# Minibinder substitutions against an Azospirillaceae bleomycin resistance protein

The binder covered a surface of strands, loops and helical edges on the bleomycin resistance protein from Azospirillaceae. This surface combined hydrophobic side chains with exposed backbone and several charged groups. The 93-residue minibinder met it with its second and third helices.

Target sequence: MAVRMEQVAPVLPVRDLQAALAHYRRLGFEASAYDDTAADPDYGFLSWGGVSLHLARVPDLDPASSVSACYLYVSDADALHAAWLAAGAGGRLTAPADTPYGLREFAHIDPDGNLLRLGAPLPPDGP

Starting binder sequence: GVVDKLSDKAKKHHDVVVKKYMGFQKEYAGPIQKVLKSNISPLMKLRKVTLLEEEISEKLEDEARKLIADKGLSPSLEGALVSAAVREAQRRN

Predicted starting complex, target first:
């Protein structure tokens, strides 16, 4: 019987777990702390459909020097970008653009410096 | 798309937004090339280029908000107008 890998969950370091949970809830993720009875929980879980991310508390990280990155494949980059821009969450967003590798893509850098790239397949008659 | 549903006046104003966005791209082309030609790691190149592209995107967002205010459009159209301007600029390039 062959072993299967089932899922991956990138772990994003954050300075303040509760602020990060609130940030990602505003973006539309389900978000919870591992031990929500703790006064200062140090680990959290994000989910959206079949996609999972984790948050790890690193209170002295420097957002400007972050090298944390992950790629999220999404069904509709324009709709997601419009929703995230309207949400007014912290961090930064780039505008969606067509890429030479067949995806329409934008990026989000959260307040802790984590780079999320978000891409959807280009339409059949797009560039 | 969203632009096709605008009035003729709003379509002309959106064309101005596209041209301003192309000007911002031109302004940032040198800084982006400097990052791409540097000896830093590919991940650091990606991060630094993304930050420059975010600066361009903020300027584009400002222009889209001006169009919305000037033509009395719904603020909820900002993202769609931004996305349409980038797509049109890529078509013209």
């Amino acid at each position: 019987m062959a072993v299967r890998m089932e899922q991956v969950a990138p772990v994003l370091p954050v300075r303040d777990l509760q602020a990060a949970l609130a940030h990602y809830r505003r973006l539309g993720f389900e978000a919870s702390a591992y031990d929500d009875t703790a006064a200062d929980p140090d680990y959290g879980f994000l989910s959206w459909g079949g996609v999972s991310l984790h948050l790890a508390r690193v209170p002295d990280l420097d957002p400007a020097s972050s090298v944390s990155a992950c790629y999220l494949y999404v069904s509709d980059a324009d709709a997601l970008h419009a929703a995230w821009l309207a949400a007014g969450a912290g961090g930064r967003l780039t505008a969606p653009a067509d890429t030479p590798y067949g995806l329409r893509e934008f990026a989000h850098i959260d307040p802790d410096g984590n780079l999320l790239r978000l891409g959807a397949p280009l339409p059949p008659d797009g560039p | 798309g969203v632009v096709d549903k605008l009035s003729d006046k709003a379509k002309k104003h959106h064309d101005v937004v596209v041209k301003k966005y192309m000007g911002f791209q031109k302004e940032y082309a040198g800084p982006i090339q400097k990052v791409l030609k540097s000896n830093i790691s590919p991940l650091m190149k990606l991060r630094k280029v993304t930050l420059l592209e975010e600066e361009i995107s903020e300027k584009l967002e400002d222009e889209a908000r001006k169009l919305i205010a000037d033509k009395g459009l719904s603020p909820s159209l900002e993202g769609a107008l931004v996305s349409a301007a980038v797509r049109e600029a890529q078509r013209r390039n």

All structures and binding effects described here were computed, and none was measured in a laboratory. Each mutant was made from the current lead, initially the starting binder, and compared with it. Substitutions always refer to the binder.

## 1. E78G/Q90N

In binder helix 3, Glu78 rested on target Leu85, while Gln90 lay against target Ala97 and Asp98 and hydrogen-bonded to the Asp98 backbone. The E78G/Q90N mutant showed greatly reduced predicted binding. No reliable bound arrangement emerged. Glycine may have loosened the helix, or the shorter asparagine may have fallen short of the target backbone.

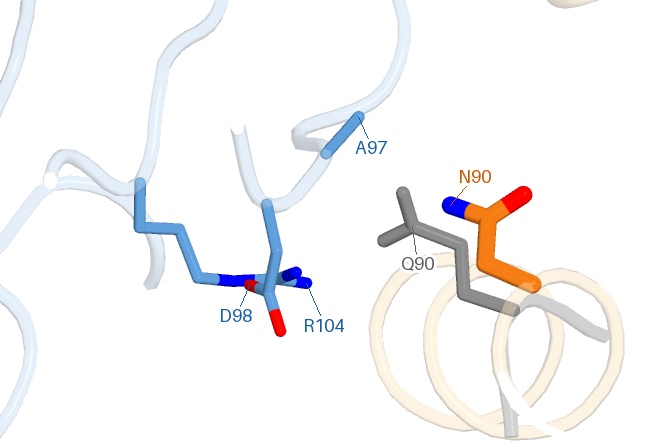
Q90N near target Ala97, Asp98 and Arg104, with the old side chain gray, the new one orange and target residues blue. In every panel, a dashed line is a polar contact in that particular model; a bond that most other predictions lack is treated as absent in the text.

## 2. L43M/E54Y

In binder helix 2, Leu43 touched target Val67, and Glu54 formed a salt bridge with target Arg92. Carrying L43M/E54Y, the binder was predicted to attach far less firmly. Met43 reached target Ala69 as well as Val67, while Tyr54 stayed against Arg92 without pairing with its charge. The missing salt bridge was a plausible cause, although this mutant could not separate the two substitutions.

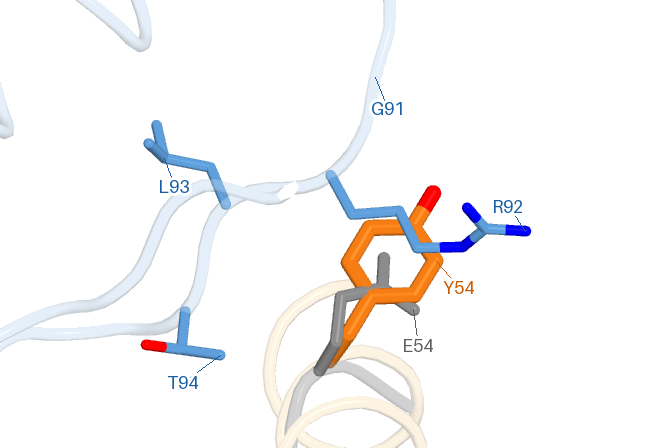
E54Y beside target Arg92, Leu93 and Thr94.

## 3. L51E

Leu51 in binder helix 2 sat against target Ile109. All told, the L51E mutant was modelled as binding much more weakly. Glu51 only grazed Ile109, and the salt bridge between binder Glu54 and target Arg92 disappeared. A carboxylate probably suited this hydrophobic spot poorly and may have disturbed Glu54, a like charge one turn away.

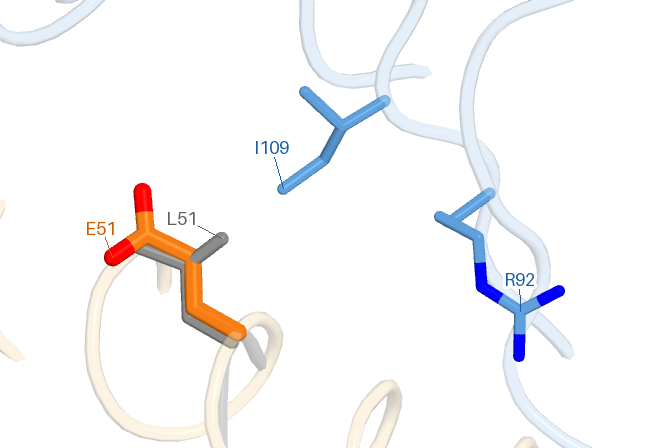
L51E with target Arg92 and Ile109.

## 4. V86L

Val86 in binder helix 3 contacted target Ala97. With V86L, the binder was expected to bind far less tightly. It could not be placed on the target with confidence. Leucine kept the hydrophobic character but extended farther, which suggested little spare room against this strand.

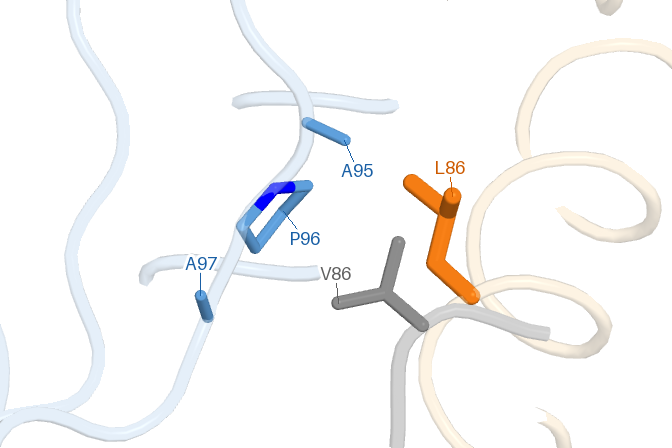
V86L near target Ala95, Pro96 and Ala97.

## 5. E54Y

Binder Glu54, the salt-bridge partner of target Arg92, was now replaced alone. The E54Y mutant showed sharply reduced binding in the prediction. Tyr54 touched target Arg92 and Leu93, but the added packing apparently could not replace the charge pair. This substitution was thus sufficient for a large loss without L43M.

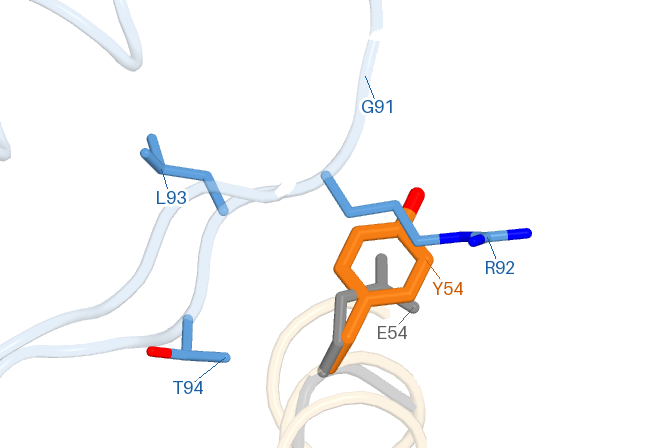
E54Y alongside the target stretch from Gly91 to Thr94.

## 6. T50Q/E61F

Along binder helix 2, Thr50 met target Ile109 and Glu61 met target Leu85. Carrying T50Q/E61F, the binder was computed to attach much less firmly. The complex was too uncertain to assign contacts. Glutamine may have been too long for the space beside Ile109, but an effect of phenylalanine could not be excluded.

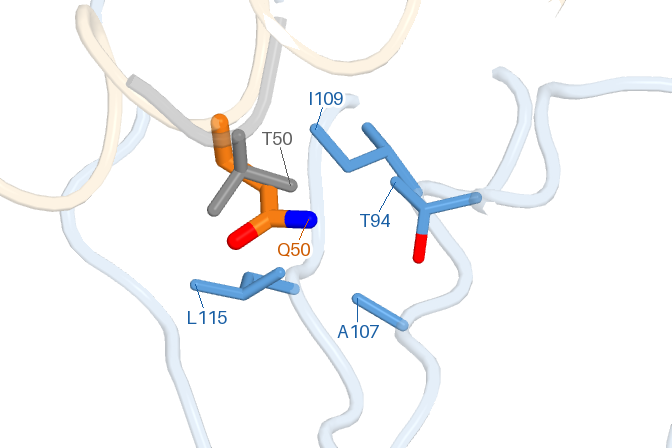
T50Q among target Thr94, Ala107, Ile109 and Leu115.

## 7. R47K

Arg47 in binder helix 2 hydrogen-bonded to the backbone of target Pro63, Ser66 and Gly113 and leaned on Ser66. Overall, the R47K mutant was predicted to bind far more weakly. Lys47 kept those hydrogen bonds and shifted its packing to Gly113, while binder Thr50 gained contact with target Leu115. These contacts did not explain the loss.

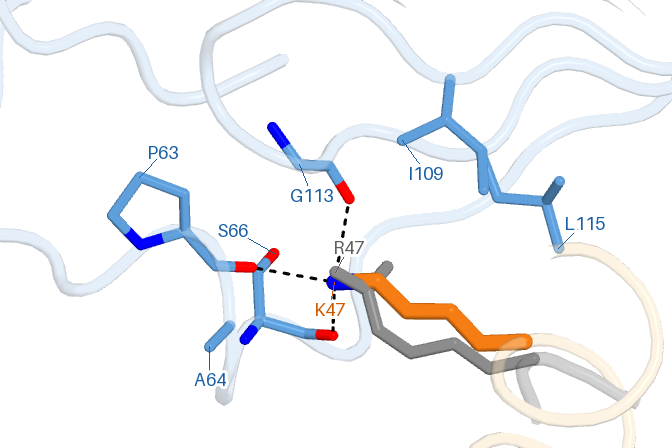
R47K with target Pro63, Ser66, Gly113 and Leu115.

## 8. E61K/Q90I

Binder Glu61 touched target Leu85, and binder Gln90 lay over target Ala97 and Asp98, bonding to the latter's backbone. With E61K/Q90I, much looser binding was expected. The prediction gave no dependable placement. Isoleucine's side chain could not supply the hydrogen bond, and lysine reversed the charge at position 61, so either might have contributed.

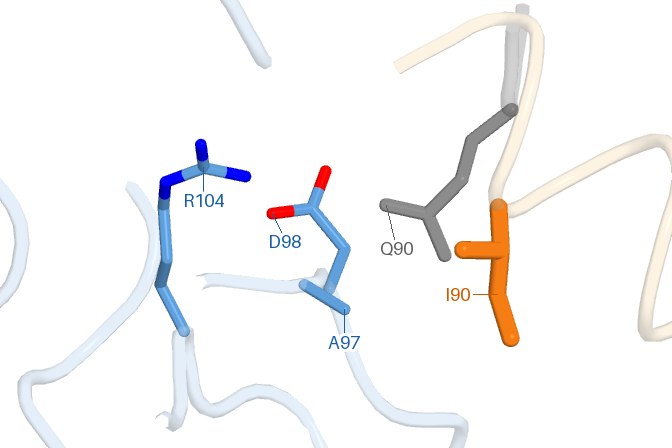
Q90I beside target Ala97, Asp98 and Arg104.

## 9. R47N/R87E

Binder Arg47 bonded to the target backbone at Pro63, Ser66 and Gly113. In helix 3, binder Arg87 formed a salt bridge with target Asp98 and lay against target Arg104 despite their like charges. The R47N/R87E mutant showed a steep fall in computed binding, and its position on the target was unresolved. Asparagine may have lacked the necessary reach, while glutamate may have been repelled by Asp98.

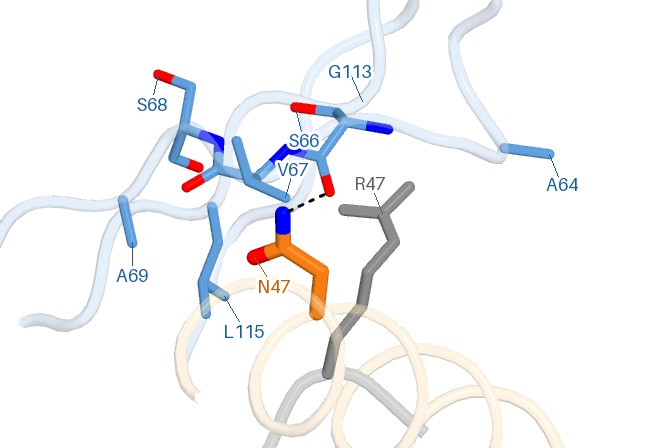
R47N near target Ser66, Val67, Gly113 and Leu115.

## 10. R47W/E61L

This pair replaced binder Arg47, with its backbone bonds around target Ser66, and binder Glu61, next to target Leu85. Carrying R47W/E61L, the binder was predicted to hold on far less firmly. No trustworthy complex resulted. A bulky indole probably could not reproduce arginine's hydrogen bonds, though leucine's share remained unknown.

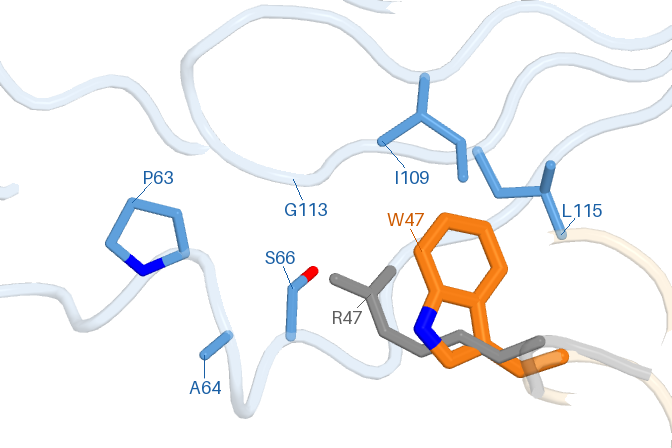
R47W, with the mutant laid onto the current lead's pose, near target Pro63, Ser66 and Gly113.

## 11. R87Y

Binder Arg87 paired with target Asp98 and ran alongside target Arg104. On balance, the R87Y mutant bound more weakly in the model, a clear loss though smaller than the preceding ones. Tyr87 made only glancing contact with target Asp98, Arg104 and Pro127. Giving up the salt bridge without gaining close packing likely accounted for the decline.

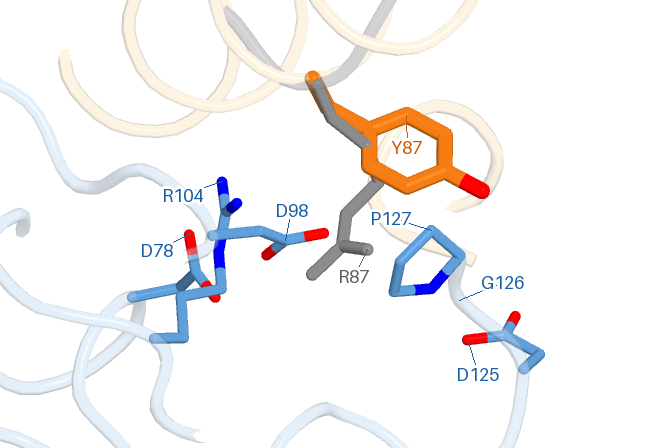
R87Y among target Asp78, Asp98, Arg104 and Pro127.

## 12. R47L/L60W

Binder Arg47 engaged the backbone of target Pro63, Ser66 and Gly113, whereas Leu60, also in binder helix 2, had no consistent target contact. With R47L/L60W, the binder was expected to bind much less tightly. Its docking was uncertain. Leucine's inability to form side-chain hydrogen bonds offered one explanation, and tryptophan's bulk another.

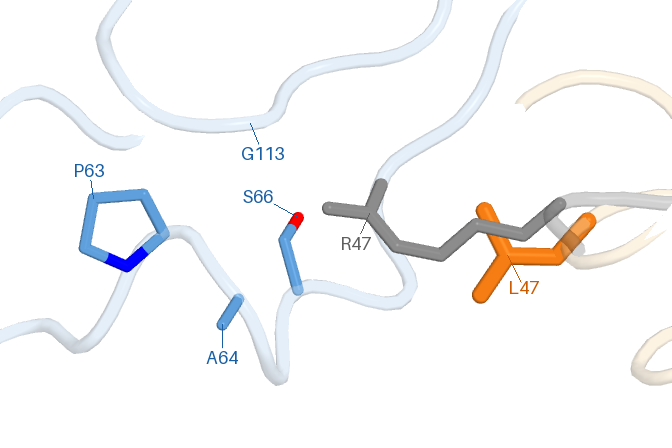
R47L, with the mutant superimposed on the current lead's pose, beside target Pro63, Ser66 and Gly113.

## 13. Q90W

Binder Gln90 covered target Ala97 and Asp98 and hydrogen-bonded to the Asp98 backbone. The Q90W mutant showed much poorer predicted binding, with no well-defined bound orientation. This single substitution suggested that the site preferred a slim polar side chain of glutamine's length, consistent with the double mutants containing Asn90 and Ile90.

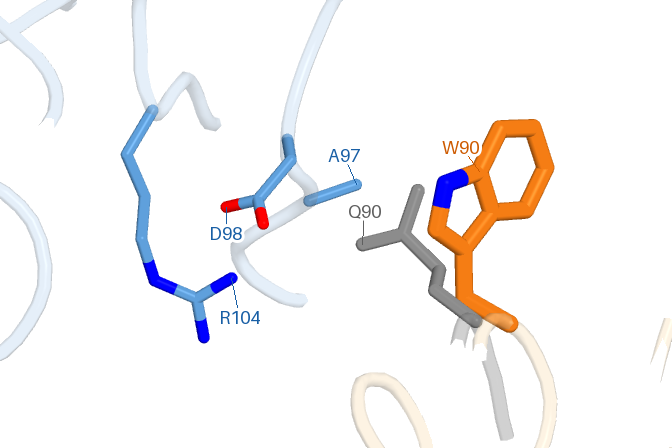
Q90W with target Ala97, Asp98 and Arg104.

## 14. E61Y

Binder Glu61 contacted only Leu85, on a target helix. Carrying E61Y, the binder was predicted to attach more firmly, and it became the current lead. Tyr61 lay against target His81 and Leu85 and hydrogen-bonded to His81 and the target Leu93 backbone. Binder Glu54 also gained contact with target Thr94.

Tyrosine probably suited this site because its ring covered the helix surface while its hydroxyl reached polar partners. Phenylalanine, lysine and leucine had appeared here only in double mutants, so they did not establish that the hydroxyl was essential.

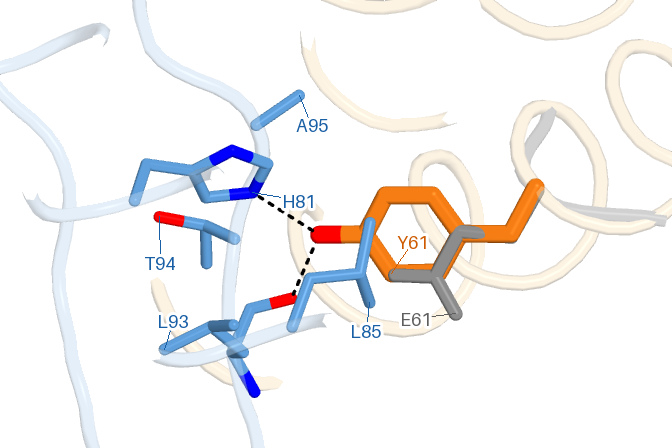
E61Y among target His81, Leu85, Leu93 and Ala95.

## 15. R47M

In the current lead, now containing Tyr61, binder Arg47 touched target Ser66 and bonded to the backbone of target Ser66 and Gly113. All told, the R47M mutant was computed to bind far more weakly. Met47 rested on target Ser66 and Leu115 without those hydrogen bonds. A long, flexible side chain was apparently insufficient without a donor at its tip.

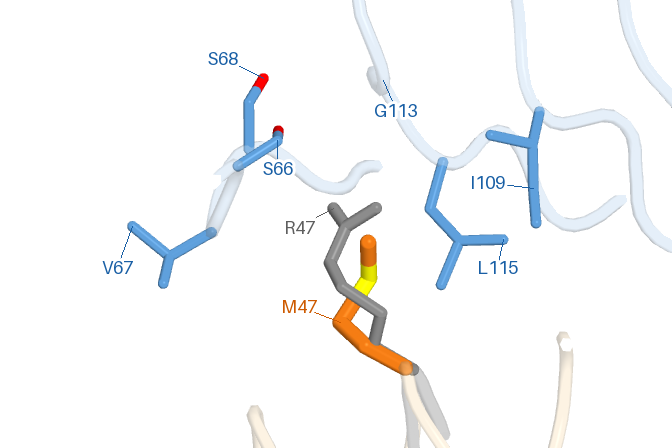
R47M near target Ser66, Gly113 and Leu115.

## 16. L43E/Y61E

Binder Leu43 touched target Val67, while binder Tyr61 engaged target His81, Leu85 and Leu93. With L43E/Y61E, the binder was expected to bind far less tightly. Glu43 still met Val67, Glu61 retained only Leu85, and binder Leu51 lost contact with target Arg92. The reversion undid a favorable substitution, and placing a charge against valine may have added to the cost.

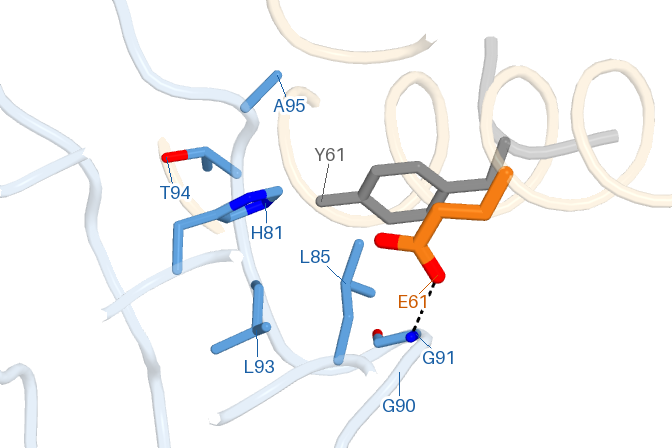
Y61E with target His81, Leu85 and Leu93.

## 17. L43M/R47K

Binder Leu43 sat on target Val67, one turn from binder Arg47 and its bonds to the backbone of target Ser66 and Gly113. The L43M/R47K mutant showed improved predicted binding and became the current lead, retaining Tyr61. Met43 stayed on Val67, while Lys47 lay against Gly113 and bonded to the backbone of target Pro63, Ser66 and Gly113.

The regained Pro63 bond may have helped, but neither substitution was isolated in this background. R47K alone had caused a large predicted loss in the starting binder, so its effect appeared to depend on Met43, Tyr61 or both.

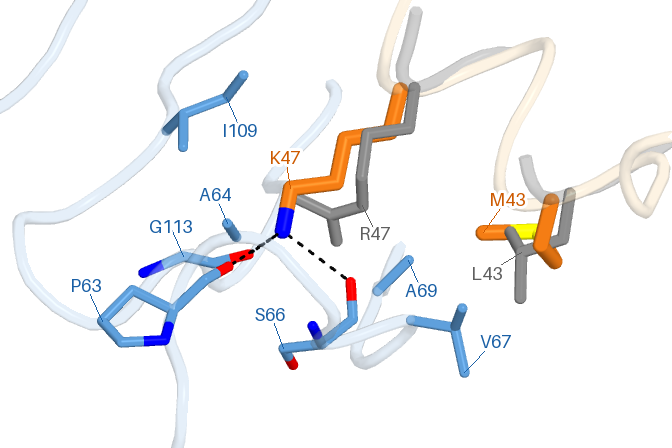
L43M/R47K beside target Pro63, Ser66, Val67 and Gly113.

## 18. E53I

Glu53 in binder helix 2 only brushed target Thr94. Carrying E53I, the binder was predicted to attach with about equal firmness, and the substitution was not kept. Ile53 made fuller contact with Thr94, but this seemingly peripheral packing brought no clear benefit.

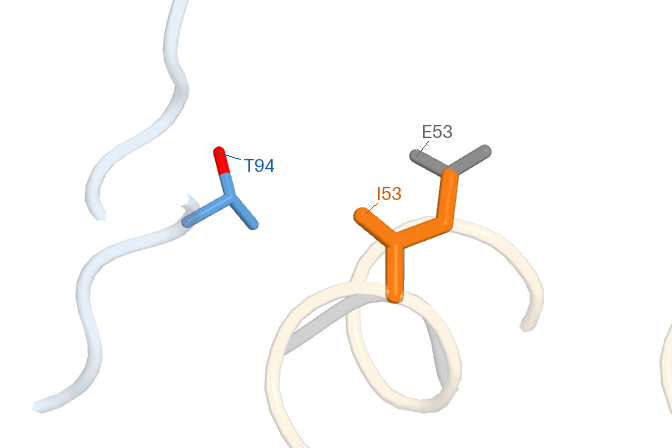
E53I next to target Thr94.

## The resulting design

The best design was mutant 17, carrying L43M/R47K/E61Y relative to the start. Its predicted binding was far stronger than the starting binder's, and its interface was modelled with confidence.

Final binder sequence: GVVDKLSDKAKKHHDVVVKKYMGFQKEYAGPIQKVLKSNISPMMKLKKVTLLEEEISEKLYDEARKLIADKGLSPSLEGALVSAAVREAQRRN

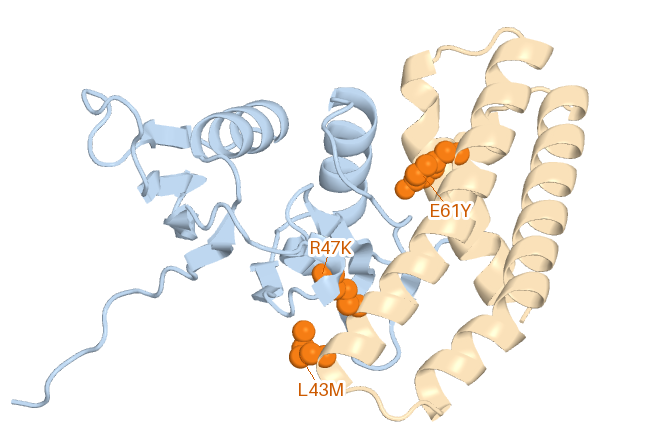
The whole final complex, with the target pale blue, the binder pale orange and the L43M/R47K/E61Y side chains as orange spheres.

## What the predictions favored

On binder helix 2, the predictions favored tyrosine at position 61, which in the final design covered target His81 and Leu85 and bonded to His81 and the backbone of target Leu93 and Ala95. Position 47 called for a long, positive hydrogen-bond donor facing the target backbone around Ser66 and Gly113, with lysine favored only alongside Met43 and Tyr61. Glutamate was preferred at position 54, opposite target Arg92. Binder Met43, Met44, Leu46, Thr50 and Leu51 supplied uncharged packing over target Val67, Ile109 and Leu115.

On binder helix 3, the predictions favored compact Val86 against target Ala97, positive Arg87 beside target Asp98, and Gln90 reaching the Asp98 backbone. Binder Ser57 and Ser83 also formed hydrogen bonds to the target, but were never varied.

The changes to avoid, as modelled, were removing either salt bridge, putting an acid at position 51, enlarging positions 86 or 90, and making position 47 nonpolar. Extra hydrophobic contact did not compensate for a lost polar interaction, and the clearest predicted gain came from a side chain that supplied both packing and hydrogen bonds.